# Substitutions in a minibinder against a Synergistota HicB family protein

The binder covered a surface made up of strands, adjoining loops and a helix on its target, a HicB family protein from Synergistota.

Target sequence: MEKEYVYPAVLAFGYDEGRLWAANFVGLSGCWVEGEDREDVIKRAPEVLKEYLKCCIEAEWPIPGPPKADDLEAADVGEVIIVKCRI

Starting binder sequence, 93 residues: QIIFFKNWRKIQKFFSALLKLRVLIKKAEENDDEEADDEIEELFEEAKELYEELKEESEEEDDEFDEYLEEAAEYWDIAEPAYKKYLEKKENQ

The predicted pose of the binder on its target:
């Protein structure tokens, strides 16, 4: 039976050397997407999340529940996007 | 700030390498697959180098970095012995 996973990510530009977009899945250590093109980062995020979660399941790493998107928006650290995948 | 602090990418790379390493070790042990040994070694060395760099930089970082470093240490304390056990098992084959 497939399960749907829905996680917020914070999307921002200008990190490290000021040249990359990044989407960071807050709370999922090691799960992020980066690239030179904003729309490409957004497009790749669901597959990156899916592969990360599959690895966590296989490795028996804990998978924390998603943080609340409202809390991330209140922190004002970047644009919040909602990403989902099915496994 | 909290999410994109200095060295946040290095921390993410560290956890990504450890996760991949754990998956590969499990698969190699289940399948007795010697072809994965090179990739396992590469991931371990990558994670080790990243961890050492993170520890060197901790003296100049704020409290937010310290929290992530504590998490990294917890995962490293599990990963390093698991890798060594894998090497011992391989040497006894």

All structures and binding outcomes were computational predictions, not assay measurements. Each variant was compared with the parent sequence, meaning the best design up to that point.

## Phe15 to Ala

Binder Phe15, in helix 1, packed against target Ser29. With Ala there, predicted affinity decreased. Ala still touched Ser29, but binder Glu71 lost its hydrogen bond to that serine, suggesting that the ring supported neighbouring contacts.

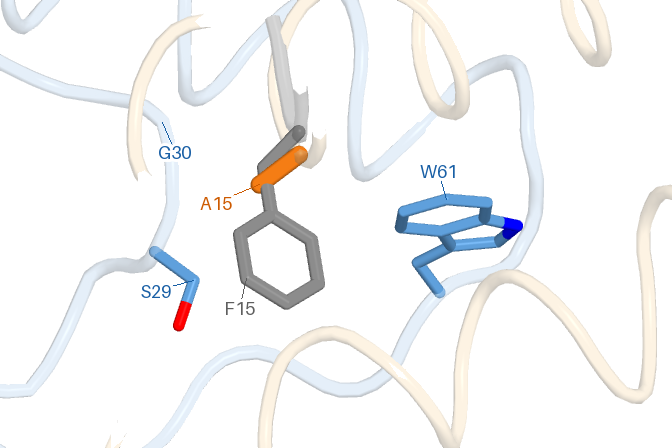
Phe15 to Ala near target Ser29, Gly30 and Trp61, with the old side chain gray, the new one orange and target residues blue. Throughout, dashed lines are the polar contacts of just the one model drawn; the text goes by what most predictions agree on, which may be fewer bonds.

## Leu19 to Trp

Binder Leu19, in helix 1, lay against target Tyr52, Cys55, Cys56 and Trp61. With Trp, the modelled interaction was strongly disfavoured. The variant could not be reliably placed on the target, possibly because the indole was too bulky for this hydrophobic site.

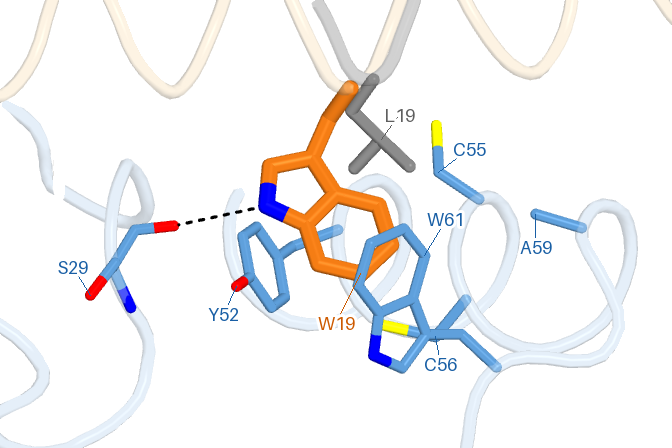
Leu19 to Trp amid target Tyr52, Cys55, Cys56 and Trp61.

## Lys13 to Trp

Binder Lys13, in helix 1, rested on target Trp32. Substitution with Trp appeared to hurt predicted binding. The packing remained, but binder Gln12 lost its hydrogen bond to target Asn24, perhaps displaced by the rigid ring next to it.

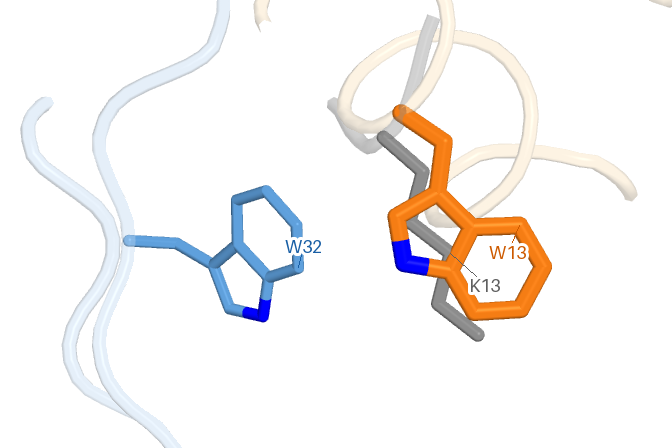
Lys13 to Trp beside target Trp32.

## Tyr68 to His

Binder Tyr68, in helix 3, had no persistent target contact. Substitution with His was a gain for predicted binding and entered the parent sequence. His made no persistent contact either, so any benefit was presumably indirect.

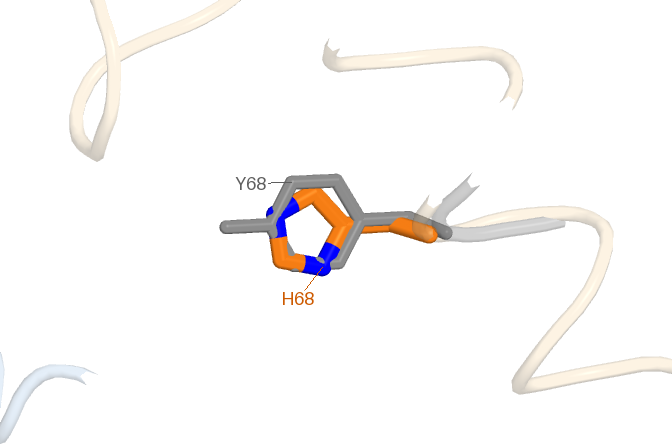
Tyr68 to His, with no target residue near enough to show.

## Leu18 to Met

Binder Leu18, in helix 1, packed against target Trp61. The Met variant was predicted to bind more weakly than the parent sequence. Met kept that contact, but binder Phe15, which also reached Trp61 in this parent, no longer did. Branched Leu may have organised the cluster better than flexible Met.

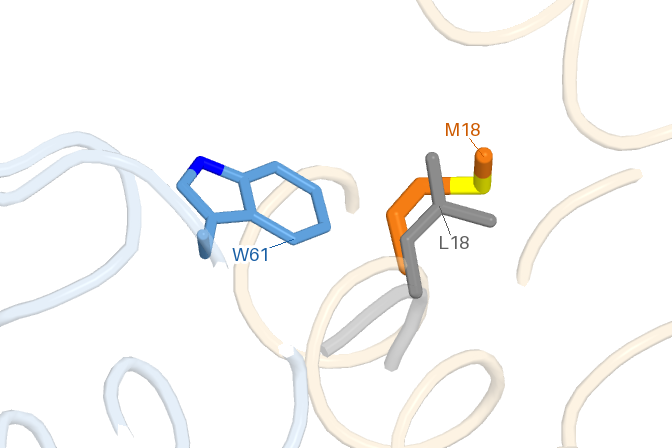
Leu18 to Met beside target Trp61.

## Phe15 to Tyr and Leu19 to Trp

Binder Phe15 touched target Ser29 and Trp61, while Leu19 occupied the adjacent hydrophobic site. With Tyr and Trp in their places, predicted affinity fell sharply. Both lost contact with Trp61, as did binder Leu18, and the new Trp also missed target Cys56. Trp alone had fared similarly, so the effect of Tyr remained unclear.

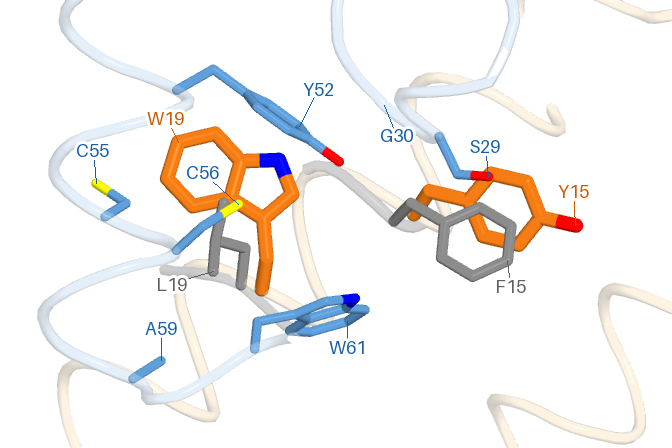
Phe15 to Tyr and Leu19 to Trp near target Ser29, Tyr52, Cys55 and Trp61.

## Leu19 to Phe and Arg22 to Thr

Binder Leu19 sat in its hydrophobic site, and Arg22, a turn further along, touched target Ala59. The Phe and Thr pair strongly disfavoured the modelled interaction. Phe retained the partners of Leu, and Thr touched target Trp61 instead of Ala59, but binder Phe15 and Leu18 lost Trp61. Crowding by the ring was plausible, although neither substitution was tested alone.

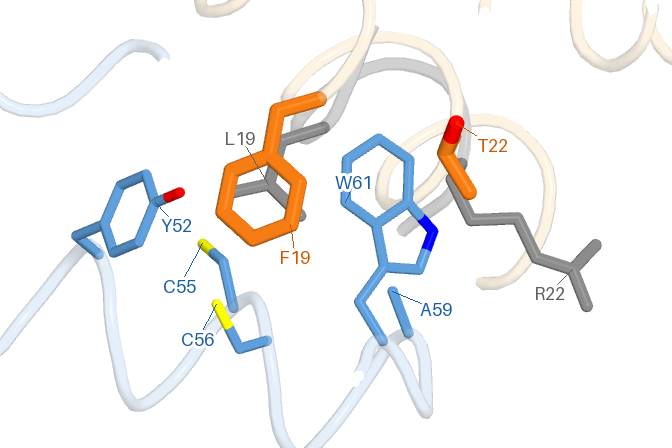
Leu19 to Phe and Arg22 to Thr near target Tyr52, Cys55, Ala59 and Trp61.

## Phe15 to Asp

Binder Phe15 spanned target Ser29 and Trp61. Substitution with Asp seemed to hurt predicted binding severely. Asp hydrogen-bonded to Ser29, but binder Glu71 lost its own bond there, and both position 15 and Leu18 left Trp61. A short, charged side chain was probably a poor replacement for the broad nonpolar ring.

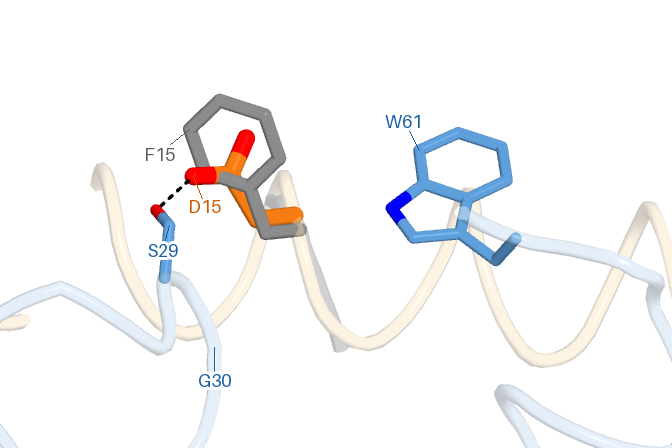
Phe15 to Asp near target Ser29, Gly30 and Trp61.

## Phe4 to Tyr

Binder Phe4, in the N-terminal loop, packed against target Val10, Ala12, Tyr15, Ala22 and Asn24. Tyr was roughly neutral for predicted binding and was not retained. It kept most of the packing and hydrogen-bonded to target Asn24 and the backbone of Val10 and Ala22. These bonds may only have repaid the cost of removing water from the hydroxyl.

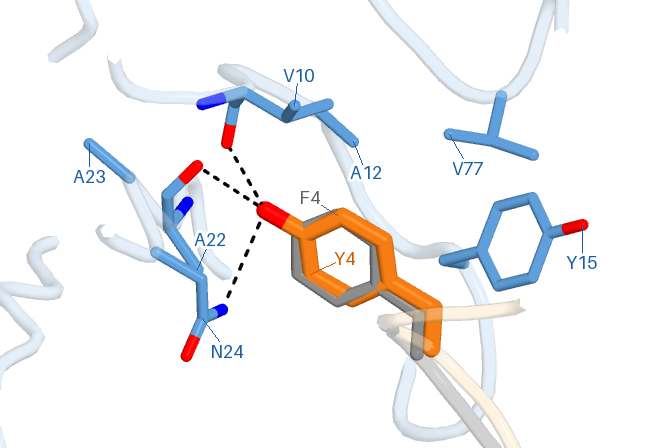
Phe4 to Tyr among target Val10, Ala12, Tyr15, Ala22 and Asn24.

## Ile2 to Asn and Lys27 to Arg

Binder Ile2, in the N-terminal loop, lacked a lasting target contact, while Lys27, in helix 1, formed a salt bridge with target Glu58. The Asn and Arg variant was predicted to be the stronger binder and became the parent sequence. Asn touched target Val77, and Arg kept the salt bridge while also packing against Glu58. Either added contact could have contributed.

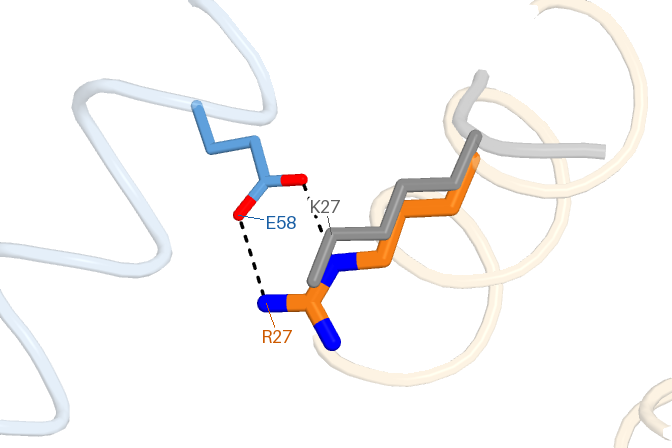
Lys27 to Arg beside target Glu58.

## Ala47 to Ile

Binder Ala47, in helix 2, made no sustained target contact. With Ile, predicted affinity declined. Ile also stayed clear of the target, yet binder Phe15 lost target Trp61. The larger side chain may have shifted the binder's helices, though the contacts did not establish this.

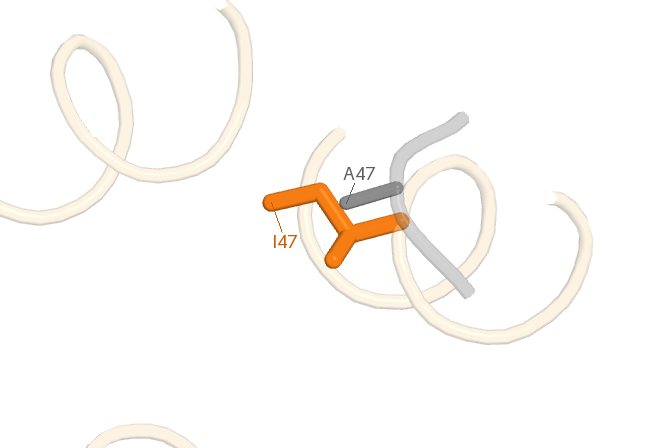
Ala47 to Ile, with no target residue within drawing range.

## Gln1 to Trp and Phe15 to Asn

Binder Gln1 grazed target Ala75 and Val77, and Phe15 touched target Ser29 and Trp61. With Trp and Asn respectively, the modelled interaction was heavily disfavoured. The new Trp only brushed Val77, while the new Asn and binder Leu18 both lost Trp61. This resembled the Asp variant, but the two substitutions were not separated.

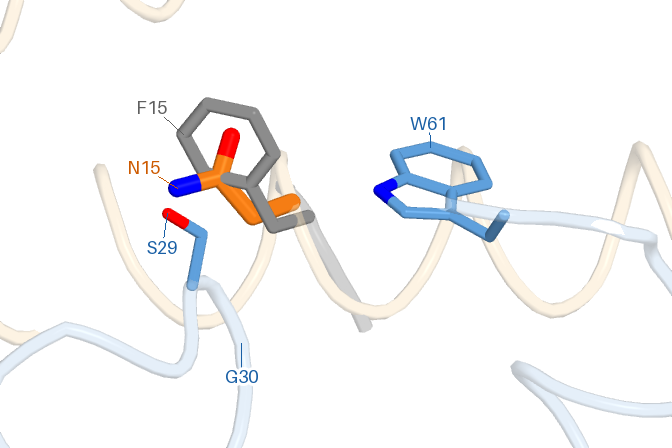
Phe15 to Asn near target Ser29, Gly30 and Trp61.

## Ser16 to Glu and Val23 to Ile

In helix 1, binder Ser16 skimmed target Gly30, and Val23 packed against target Cys55 and Glu58. The Glu and Ile pair appeared to impair predicted binding. The new Glu hydrogen-bonded to target Trp32, and Ile added contact with target Ala59. These gains left the decline unexplained.

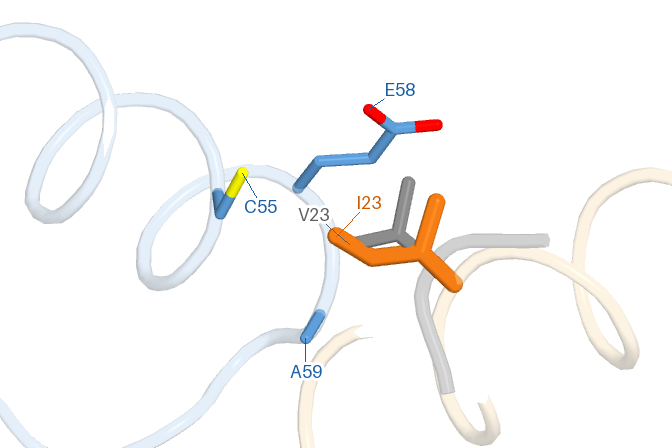
Val23 to Ile near target Cys55, Glu58 and Ala59.

## Phe15 to Gln and Leu19 to Val

Binder Phe15 and Leu19 both touched target Trp61, alongside their other partners. Replacing them with Gln and Val was a large loss for predicted binding. Gln hydrogen-bonded to target Ser29 but lost Trp61, and Val missed target Tyr52 and Cys56. Together they probably left the hydrophobic surface underfilled.

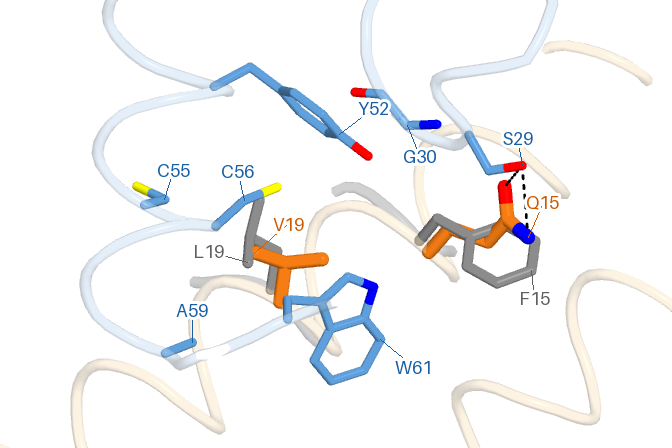
Phe15 to Gln and Leu19 to Val near target Ser29, Tyr52, Cys55, Cys56 and Trp61.

## Phe15 to Leu and Tyr83 to Lys

Binder Phe15 bridged target Ser29 and Trp61, whereas Tyr83, in helix 3, had no regular target contact. The Leu and Lys variant was predicted to be a much weaker binder. Leu touched only Ser29, and hydrogen bonds to target Asn24 and Ser29 disappeared. Hydrophobicity alone may not have sufficed at position 15, although Lys, still away from the target, could have acted indirectly.

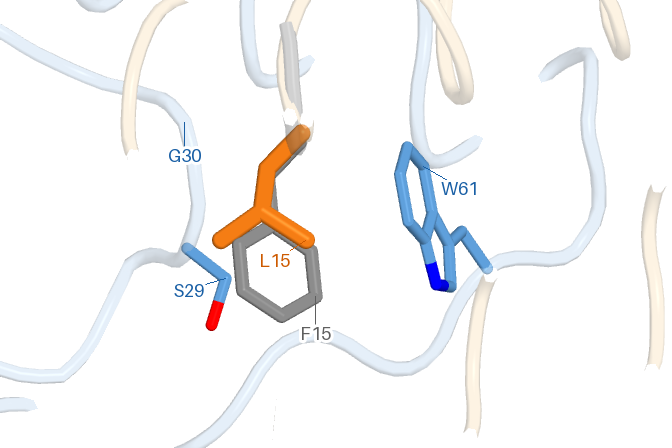
Phe15 to Leu near target Ser29, Gly30 and Trp61.

## Val23 to Ala and Tyr75 to Ile

Binder Val23 lay against target Cys55 and Glu58, and Tyr75, in helix 3, against target Trp61. With Ala and Ile respectively, predicted affinity dropped steeply. Ala exchanged Cys55 for target Ala59. Ile still touched Trp61, but binder Phe15 and Leu18 did not, suggesting that the two smaller side chains together disrupted the cluster.

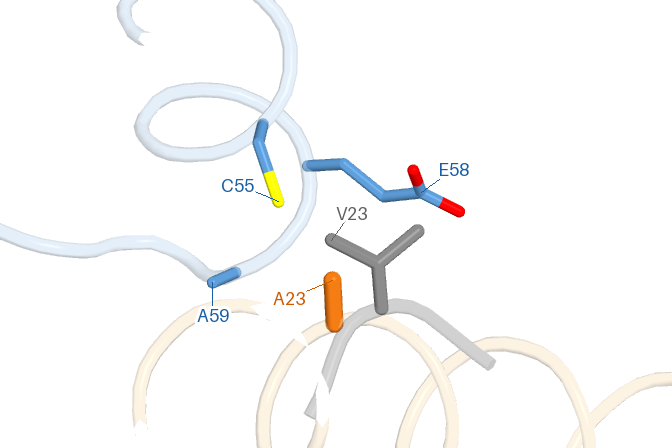
Val23 to Ala near target Cys55, Glu58 and Ala59.

## Final design and target preferences

The best design carried Ile2 to Asn, Lys27 to Arg and Tyr68 to His. It was predicted to bind better than the starting sequence, with a confidently modelled interface.

Final binder sequence: QNIFFKNWRKIQKFFSALLKLRVLIKRAEENDDEEADDEIEELFEEAKELYEELKEESEEEDDEFDEHLEEAAEYWDIAEPAYKKYLEKKENQ

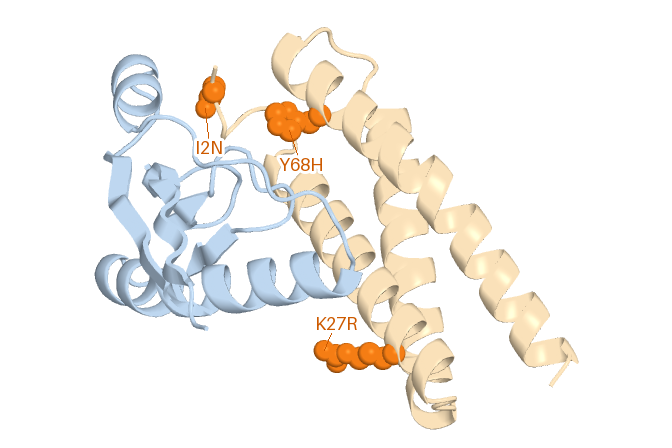
The final complex, with the target pale blue, the binder pale orange and the substituted side chains as orange spheres.

The predictions favoured a close-fitting nonpolar cluster around target Trp61, formed by binder Phe15, Leu18, Leu19 and Tyr75, with Val23 nearby on target Cys55. Position 15 did best with Phe, and position 19 with a medium-sized aliphatic side chain that also reached target Tyr52, Cys55 and Cys56. On the target's strands, binder position 4 accepted either Phe or Tyr, while Trp8, never varied, packed against target Trp32.

Polar contacts completed the modelled interface. Binder Gln12 hydrogen-bonded to target Asn24 and the Gly30 backbone, and binder Glu71 to target Ser29. Binder Arg9 paired with target Asp16 and Glu34, while binder Lys26 and Arg27 paired with target Glu60 and Glu58, respectively.

The predictions argued against Trp at binder positions 13 and 19, small or charged residues at 15, Met at 18 and Ile at 47. Overall, they favoured preserving the packing around target Trp61 over adding hydrogen bonds at its expense.